The antibody Fv in this story covers a patch of loops, strands and helix, rich in charged side chains, on a methyltransferase small domain-containing protein from a Thermoproteota archaeon. Every structure and outcome here comes from a computer prediction, with nothing measured at the bench.

The target: MLVSYRGLRFYVSSLVYKPSDDTFLLADCIPSKVDGRVLDLGTGCGILAVLAALRGASHVVGVDINPHAMICLLGNARAHGVLDRVEFRLGSLFQPLKRGERFNLILFNPPYLPVEWSGRLEDAAWAGGRRGRRLIDPFISEVGRWLTPGGRALMVQLEKNGIDESLRRAEEAGLSARVVSERKLFFERLVVLELSRR

The starting antibody, numbered sequentially along each chain: VH: QVQLVQSGSEVKKPGASVTVSCKASGYTFTKDNIHWVRQAPGQGLEWIGWIDPSNGDTNYGQKFEDRVSMTRETSISTAYMELRSLRSDDTAVYYCLTDIIYGGQIYTYWGQGTLVTVSS VL: DIQMTQSPSTLSASVGDRVTITCRASQTVRIYLAWYQQKPGKAPNILIYKASNLQNGVPARFSGGGSGTEFTLTISGLQPDDFATYYCQQDYSEPWTFGQGTKVEIK

In silico complex, binder last:
Amino acid sequence: MLVSYRGLRFYVSSLVYKPSDDTFLLADCIPSKVDGRVLDLGTGCGILAVLAALRGASHVVGVDINPHAMICLLGNARAHGVLDRVEFRLGSLFQPLKRGERFNLILFNPPYLPVEWSGRLEDAAWAGGRRGRRLIDPFISEVGRWLTPGGRALMVQLEKNGIDESLRRAEEAGLSARVVSERKLFFERLVVLELSRR
Amino acid sequence: QVQLVQSGSEVKKPGASVTVSCKASGYTFTKDNIHWVRQAPGQGLEWIGWIDPSNGDTNYGQKFEDRVSMTRETSISTAYMELRSLRSDDTAVYYCLTDIIYGGQIYTYWGQGTLVTVSS
Amino acid sequence: DIQMTQSPSTLSASVGDRVTITCRASQTVRIYLAWYQQKPGKAPNILIYKASNLQNGVPARFSGGGSGTEFTLTISGLQPDDFATYYCQQDYSEPWTFGQGTKVEIK
């Protein structure tokens, strides 16, 4: 199927998470001009990764545990003329990152729903475990080591996942953190947190 | 077939400089950092720093920061490490290494090593 | 700097033995620990990365465990090719540091 974002069209396989309000809220936070290297964790169809490349990123790494995301990401990168700057890696969070890699921008739309992950691939996109923090907590604790000194990370979460908990964990990890965007949904409030090195 | 081939052994006097080269083949040179590590005779390993060949950015261990320069020449897929103001305790085998991702796995490749001897 | 301490410094063992080498970090390195094997006159070879991930091509008798400050390398059923020196290395915080090494010798 096709998904549109601000006049751009993206292919989305039935085997990959369909971009929704959370994806678009995060996309709206990507700078209009992006410099340097970008990491897109849980890249899915690659909409955020391709968008970062179109906005000037010199290299974009898309990471996903779902191997079907590779086909979507690389297909969309080809369709938008940025294939030469986009790379897919199979894995979770920072697992497929190499020693000494640094990124100017890190994007993460985690599985934040407070349901236990069954281990099924199709559920990995939303099953966030206890309080929805299964991947949020390790992301916050580790992301600083993958940022350039001037780099920043943008992460989506629900208000009910605990915004204050995320801010506190970021402080404990030596990061500055703040809410930079939000969207009220019917029963939920989505926020984007910006994390940076102090 | 990924391969890192280093320059030959060197004998230097204290106060001199040495440059070790590391020529890469079998992968896209600019996609992966080159790390430098040394090992004094009969001793353990010591990390010196890394270079990003795509843009020339470097990160040096604080111990070496004032004496080391890492560069690269992308047209010949070669990284260089210069160590200045050599001392006798800089006598070591110097290694370059890189991490390559293939099929979701990280593979580490090492150069063969370059013996640098610093003696009066 | 994060100090890495291995124990024992030397280990005597026979073919078929199960051996365990311990590495302790002076502060947490989370999972960012690698294990290397080195034979005389050769570059080190990575065995384990990110604490427990076996490098492709490394025999299944090698395994890594631990997190935070305490790590182990285990060799189940020691083979003649396994008599070598083993190093742990953290890549959590720069400068990256190595343990002092553990020499595994034939009894």
């Amino acid at each position: 199927m096709l998904v549109s974002y601000r006049g751009l069209r993206f292919y989305v396989s039935s085997l990959v998470y369909k971009p929704s309000d959370d994806t678009f809220l995060l996309a709206d936070c990507i700078p209009s001009k992006v410099d340097g290297r970008v990491l897109d964790l849980g890249t899915g169809c690659g909409i955020l990764a391709v968008l970062a490349a179109l906005r000037g990123a010199s290299h974009v790494v898309g990471v996903d545990i779902n191997p079907h995301a590779m086909i979507c990401l690389l297909g969309n990168a080809r369709a938008h003329g940025v294939l030469d700057r986009v790379e897919f890696r199979l894995g979770s969070l920072f697992q497929p990152l190499k020693r000494g890699e640094r990124f100017n921008l890190i994007l993460f739309n985690p599985p934040y729903l407070p349901v236990e992950w069954s281990g099924r691939l199709e559920d990995a996109a939303w099953a966030g475990g206890r309080r929805g923090r299964r991947l949020i907590d390790p992301f916050i604790s580790e992301v600083g080591r993958w940022l350039t000194p001037g780099g920043r990370a943008l992460m989506v979460q629900l208000e009910k996942n605990g915004i204050d908990e995320s801010l506190r964990r970021a402080e404990e990890a030596g990061l500055s953190a703040r809410v930079v965007s939000e969207r009220k949904l019917f029963f939920e409030r989505l926020v984007v947190l910006e994390l940076s090195r102090r | 077939q990924v391969q890192l081939v280093q320059s030959g052994s060197e004998v230097k006097k204290p106060g001199a400089s040495v440059t070790v080269s590391c020529k890469a083949s079998g992968y896209t040179f600019t996609k992966d950092n080159i790390h430098w590590v040394r090992q004094a005779p009969g001793q353990g390993l010591e990390w010196i720093g890394w270079i990003d060949p795509s843009n020339g950015d470097t990160n040096y261990g604080q111990k070496f920061e004032d004496r080391v320069s890492m560069t690269r020449e992308t047209s010949i897929s070669t990284a260089y490490m210069e160590l200045r103001s050599l001392r006798s305790d800089d006598t070591a085998v110097y290694y370059c290494l890189t991490d390559i991702i293939y099929g979701g796995q990280i593979y580490t490749y090492w150069g063969q090593g370059t013996l640098v001897t610093v003696s009066s | 700097d994060i100090q890495m301490t291995q124990s024992p410094s030397t280990l005597s063992a026979s073919v078929g033995d199960r051996v365990t080498i311990t590495c302790r970090a002076s502060q947490t390195v989370r999972i960012y620990l690698a294990w290397y094997q080195q034979k005389p006159g050769k570059a080190p070879n990575i065995l384990i990365y990110k604490a427990s991930n076996l490098q492709n091509g490394v025999p299944a008798r090698f395994s890594g465990g631990g997190s935070g400050t305490e790590f182990t390398l285990t060799i189940s059923g020691l083979q003649p090719d396994d008599f070598a020196t083993y190093y742990c290395q953290q890549d959590y915080s720069e400068p990256w540091t190595f343990g002092q090494g553990t020499k595994v010798e034939i009894k």

What do light-chain Q89W and Y92D do? Q89 hydrogen-bonds to the target's R99, and Y92 rests against its R145. The mutant is predicted to be very harmful. It has no reliable docked position; perhaps tryptophan crowds the arginine.

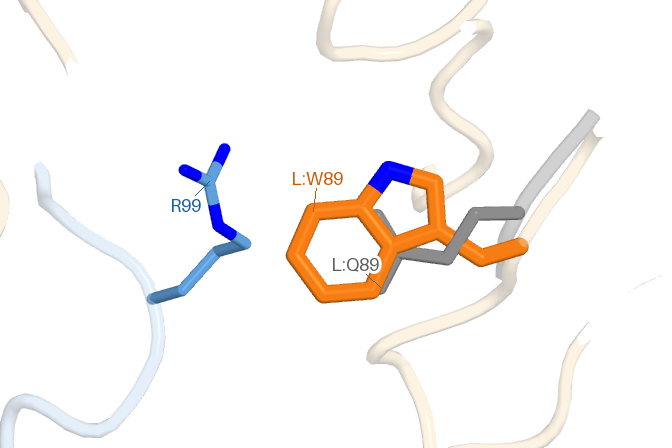
Light-chain Q89W near R99, with the old side chain gray, the new one orange and target residues blue. Dashes in these pictures mark polar contacts in a single prediction; the discussion ignores those that don't recur across predictions.

How about heavy-chain D32Y and H35Q? D32 forms a salt bridge with the target's K98, while H35 lies against its R99. The prediction is strongly harmful. No dependable complex emerges, and the lost charge pair may be partly responsible.

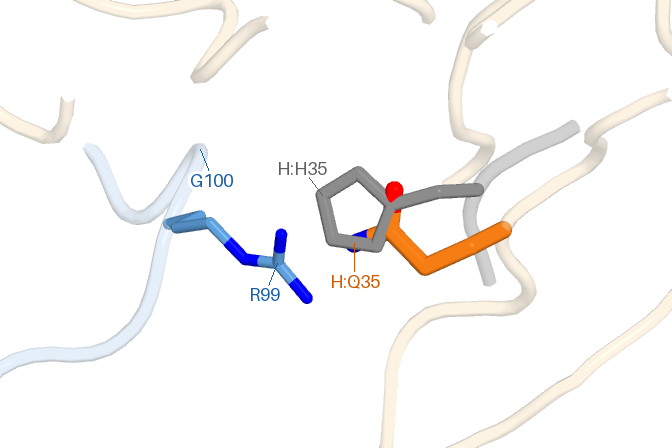
Heavy-chain H35Q, overlaid on the earlier pose, with target R99 and G100.

What happens with heavy-chain K31D and T108A plus light-chain Y92P? K31 grazes the target's E87 and K98, T108 grazes its R99, and Y92 contacts its R145. Together they are predicted to do great harm. The docking is uncertain, though proline could plausibly distort light-chain CDR3.

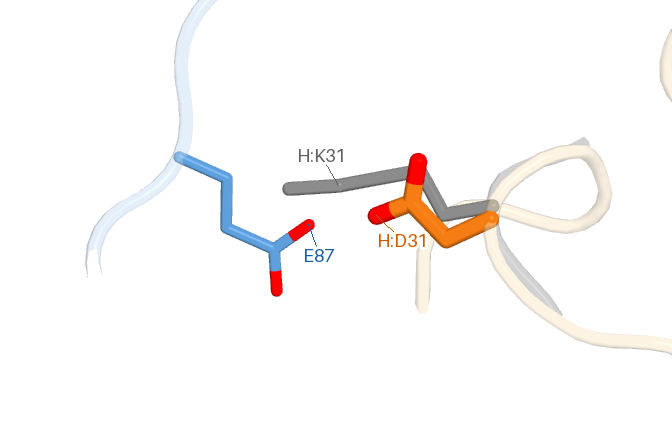
Heavy-chain K31D, overlaid on the earlier pose, with target E87.

And heavy-chain H35Y with light-chain W96E? Both original rings flank the target's R99, and W96 also meets its G100. This pair is predicted to be very harmful. No trustworthy pose results, suggesting that an opposite charge may not substitute for a well-fitted ring.

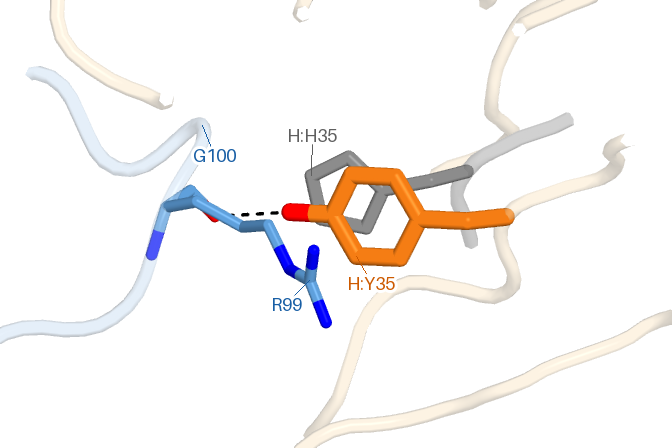
Heavy-chain H35Y with target R99 and G100.

What comes of heavy-chain I101Y and light-chain Y32W? I101 touches the target's R89, P96 and K98; Y32 hydrogen-bonds to its E142 and leans on E142, R145 and W146. The mutant is predicted to be very helpful and becomes the running best.

Heavy-chain Y101 keeps R89 and P96 and adds a hydrogen bond to the target's L90 backbone, while nearby I106 settles against P96 and K98. Light-chain W32 retains the tyrosine's contacts. Larger rings that still donate hydrogen bonds probably fill the interface better, though the credit cannot be divided.

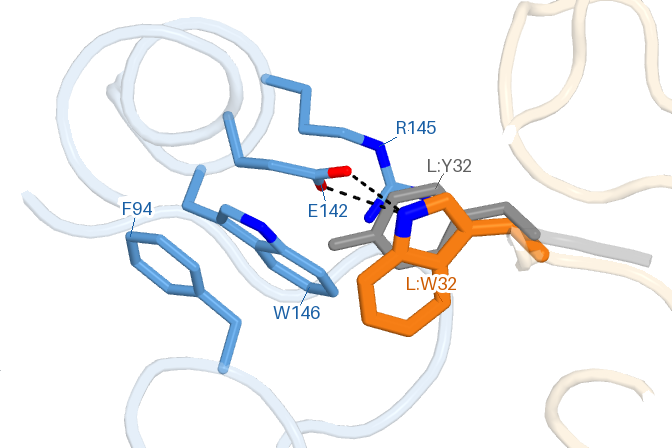
Light-chain Y32W with target F94, E142, R145 and W146.

Where do heavy-chain L97F and Y101D lead, alongside light-chain D91P? L97 brushes the target's R99, Y101 holds its R89, L90 and P96, and D91 touches its R99 while bonding to R145 through the backbone. The predicted effect is severely harmful. The antibody cannot be placed reliably, perhaps because a ring is lost and proline constrains a contact loop.

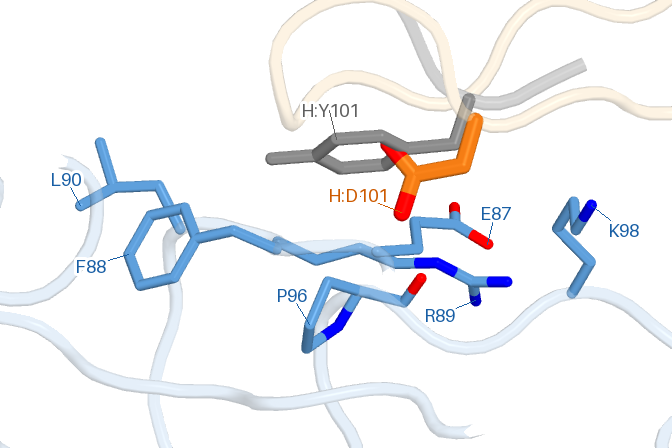
Heavy-chain Y101D, overlaid on the earlier pose, with target E87 to L90, P96 and K98.

What about heavy-chain W50L and D99Q with light-chain W32E? W50 covers the target's G100, D99 touches its K98 and pairs with R99, and W32 meets its E142, R145 and W146. These replacements are predicted to be very harmful.

L50 still reaches G100, and Q99 makes backbone hydrogen bonds but no salt bridge. E32 pairs with R145 but abandons E142 and W146, and light-chain K50 releases the target's Q95. New salt bridges, including light-chain D91 to target R99, apparently cannot repay these losses.

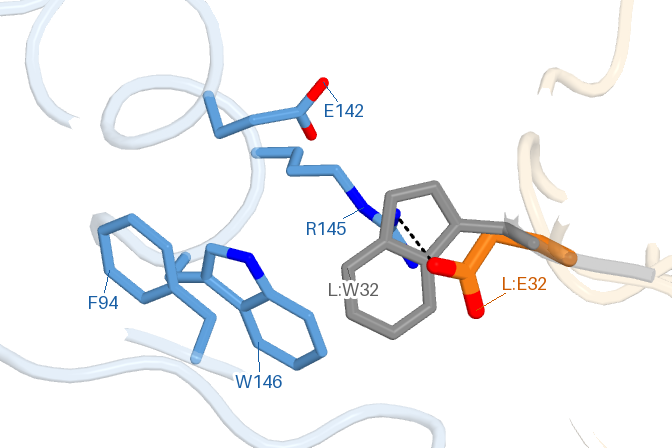
Light-chain W32E with target F94, E142, R145 and W146.

How do heavy-chain K31L and L97F fare? K31 only skims the target's H59, D84 and K98, and L97 its R99. The pair is predicted to be helpful, giving a new running best. L31 now rests on H59 and F97 on R99, so firmer packing is the likely reason. F97's earlier poor showing probably reflects its companions.

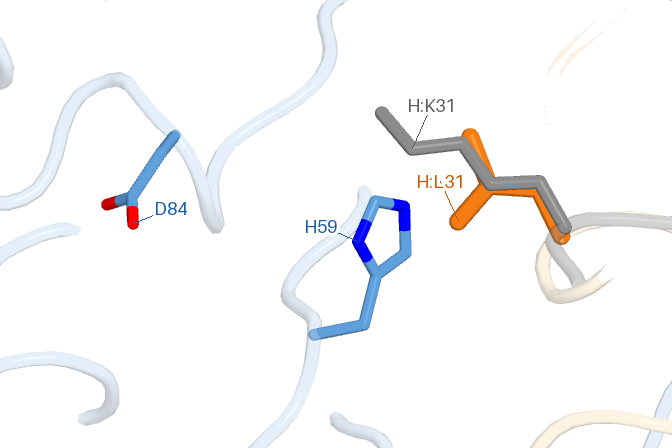
Heavy-chain K31L with target H59 and D84.

What follows from heavy-chain T108D with light-chain D91E and Y92K? T108 now hydrogen-bonds to the target's R99, D91 lies against it, and both D91 and Y92 make backbone hydrogen bonds with its R145, which Y92 also covers. The mutant is predicted to be highly harmful.

D108 and E91 gain salt bridges to R99 and R145 respectively, but K92 scarcely reaches R145, and heavy-chain W50 loses the target's R102. Lost aromatic packing may outweigh the added charge pairs.

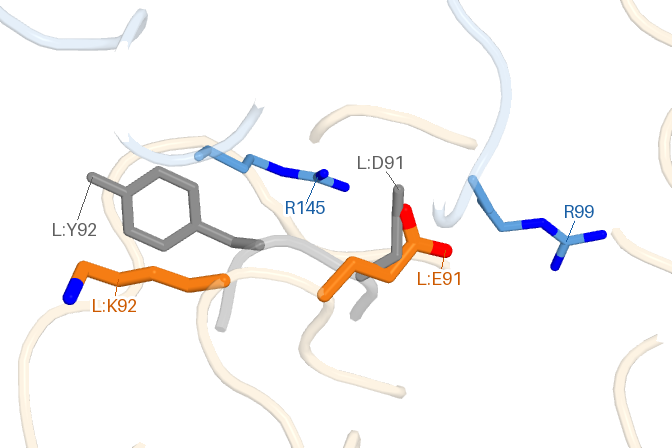
Light-chain D91E and Y92K with target R99 and R145.

What if heavy-chain L31K joins light-chain R30D and W96F? L31 touches the target's H59, R30 bonds to its S141 and pairs with E142, and W96 lines its R99 and G100. The combination is predicted to be helpful and takes over as the running best.

The restored K31 keeps H59, and the heavy chain gains the target's R37 through the T30 and K31 backbones and a D52 salt bridge. F96 preserves the tryptophan's contacts. There are costs: D30 sits near the like-charged E142, light-chain W32 lets go of E142, and heavy-chain H35 loses a bond to the R99 backbone. The new hold on R37 may outweigh them.

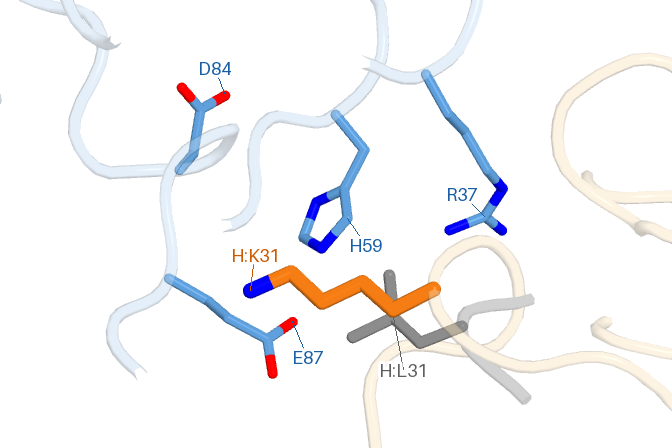
Heavy-chain L31K with target R37, H59, D84 and E87.

What do heavy-chain W50S and light-chain Q89G and F96L bring? W50 covers the target's G100 and R102, Q89 bonds to its R99, and F96 lines R99 and G100. The predicted result is very harmful. S50 and G89 make no lasting contact and L96 hardly meets R99, so the smaller side chains probably leave this target loop unsupported.

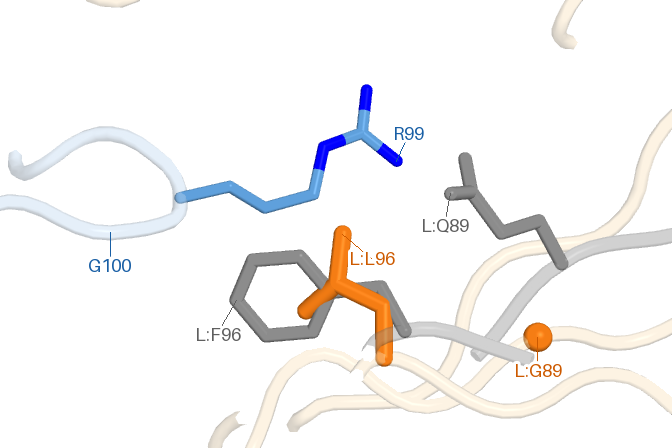
Light-chain F96L and Q89G with target R99 and G100.

How does the interface respond to heavy-chain D99E and light-chain K50H? D99 engages the target's K98 and pairs with R99; K50 bonds to its backbone at Q95 and L97. The mutant is predicted to be very harmful. Both replacements keep these contacts, light-chain W32 gains some, and heavy-chain T108 loses its bond to R99. That hardly explains so large a drop.

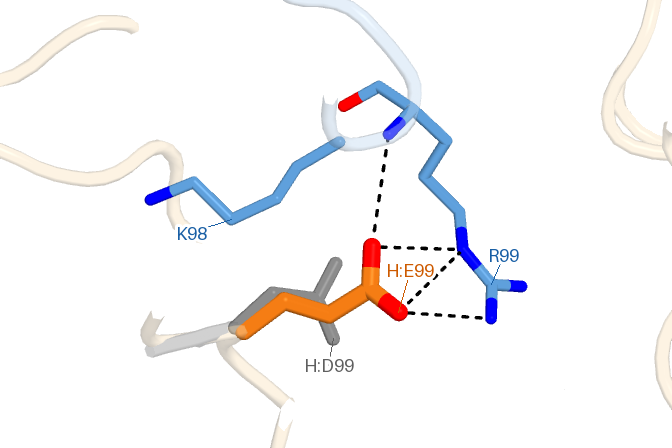
Heavy-chain D99E with target K98 and R99.

What happens on going back with heavy-chain Y101I and light-chain W32Y? Y101 holds the target's R89 and L90 backbone, and W32 rests on its W146. Reversion is predicted to be strongly harmful.

Y32 regains E142 and I101 touches R89 and K98, but the L90 bond disappears, as do the heavy-chain T30 and K31 contacts with target R37 and H59. The larger rings may help seat the whole antibody.

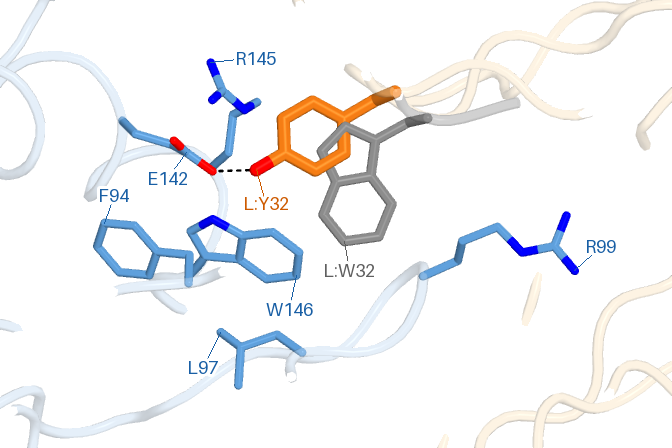
Light-chain W32Y with target F94, L97, R99, E142, R145 and W146.

What about heavy-chain D99N with light-chain K50R and F96V? D99 pairs with the target's R99, F96 lies against it, and K50 holds its Q95 and L97 backbone. Great harm is predicted. No credible pose appears, possibly because R99 loses both a countercharge and a ring.

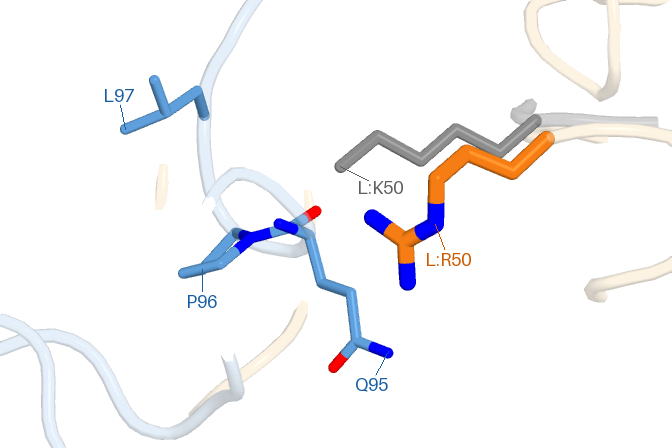
Light-chain K50R, overlaid on the earlier pose, with target Q95, P96 and L97.

How do heavy-chain T108W and light-chain F96H play out? T108 hydrogen-bonds to the target's R99, and F96 borders R99 and G100. They are predicted to be very harmful. The placement is unreliable; tryptophan may be too bulky here, or histidine too polar.

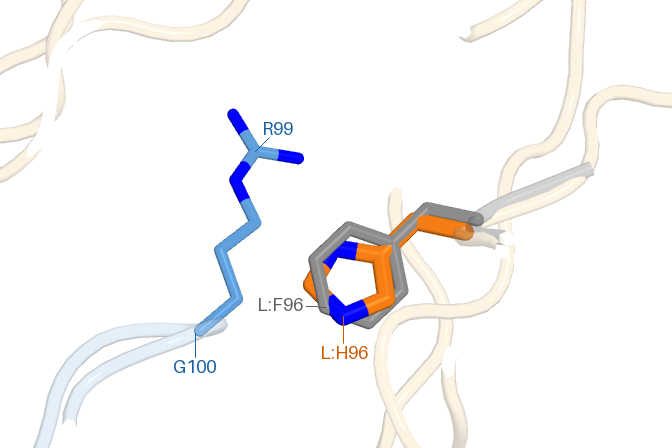
Light-chain F96H, overlaid on the earlier pose, with target R99 and G100.

And heavy-chain N33Y with D99T? N33 bonds to the target's G100 backbone, while D99 engages its K98 and R99. This mutant is predicted to be severely harmful. No convincing complex forms, plausibly because both polar anchors are disturbed.

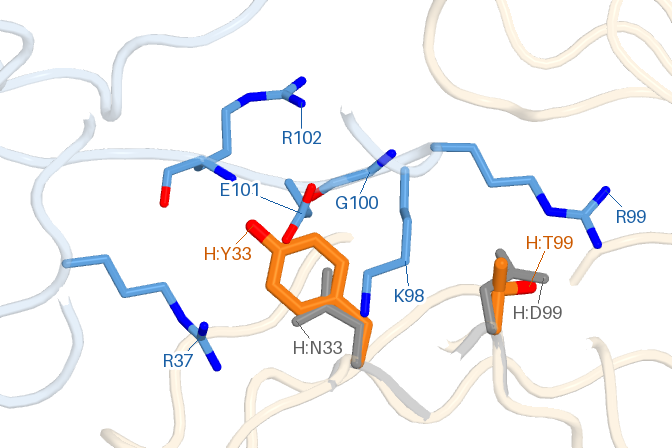
Heavy-chain D99T and N33Y, overlaid on the earlier pose, with target R37 and K98 to R102.

The overall best carries heavy-chain L97F and I101Y with light-chain R30D, Y32W and W96F. Its modelled interface is confident and is predicted to be far better than the starting one.

Its sequence: VH: QVQLVQSGSEVKKPGASVTVSCKASGYTFTKDNIHWVRQAPGQGLEWIGWIDPSNGDTNYGQKFEDRVSMTRETSISTAYMELRSLRSDDTAVYYCFTDIYYGGQIYTYWGQGTLVTVSS VL: DIQMTQSPSTLSASVGDRVTITCRASQTVDIWLAWYQQKPGKAPNILIYKASNLQNGVPARFSGGGSGTEFTLTISGLQPDDFATYYCQQDYSEPFTFGQGTKVEIK

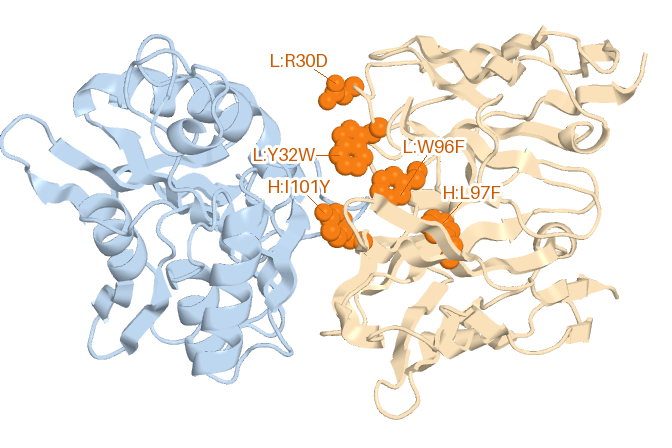
The final complex, with the target pale blue, the antibody pale orange and side chains that differ from the start as orange spheres.

The predictions favor a binder that encloses the target's R99. Rings at heavy-chain H35 and F97 and light-chain F96 line it, heavy-chain D99 and light-chain D91 offset its charge, and heavy-chain T108 and light-chain Y36 and Q89 hydrogen-bond to it. Along the same target loop, heavy-chain D32 and light-chain E94 supply acids for K98 and R102, while heavy-chain N33 and light-chain K50 bond to the backbone.

Around this core, the models favor large aromatics: heavy-chain W50 at target G100, heavy-chain Y101 at R89, light-chain W32 at W146 and light-chain Y92 at R145. Heavy-chain T30, K31 and D52 extend the hold to target R37.

Because replacements always come in groups, the warnings are patterns. The predictions argue against trading those rings for charges, putting proline at light-chain 91 or 92, stripping side chains from around target R99, or replacing heavy-chain D99, even with a close relative.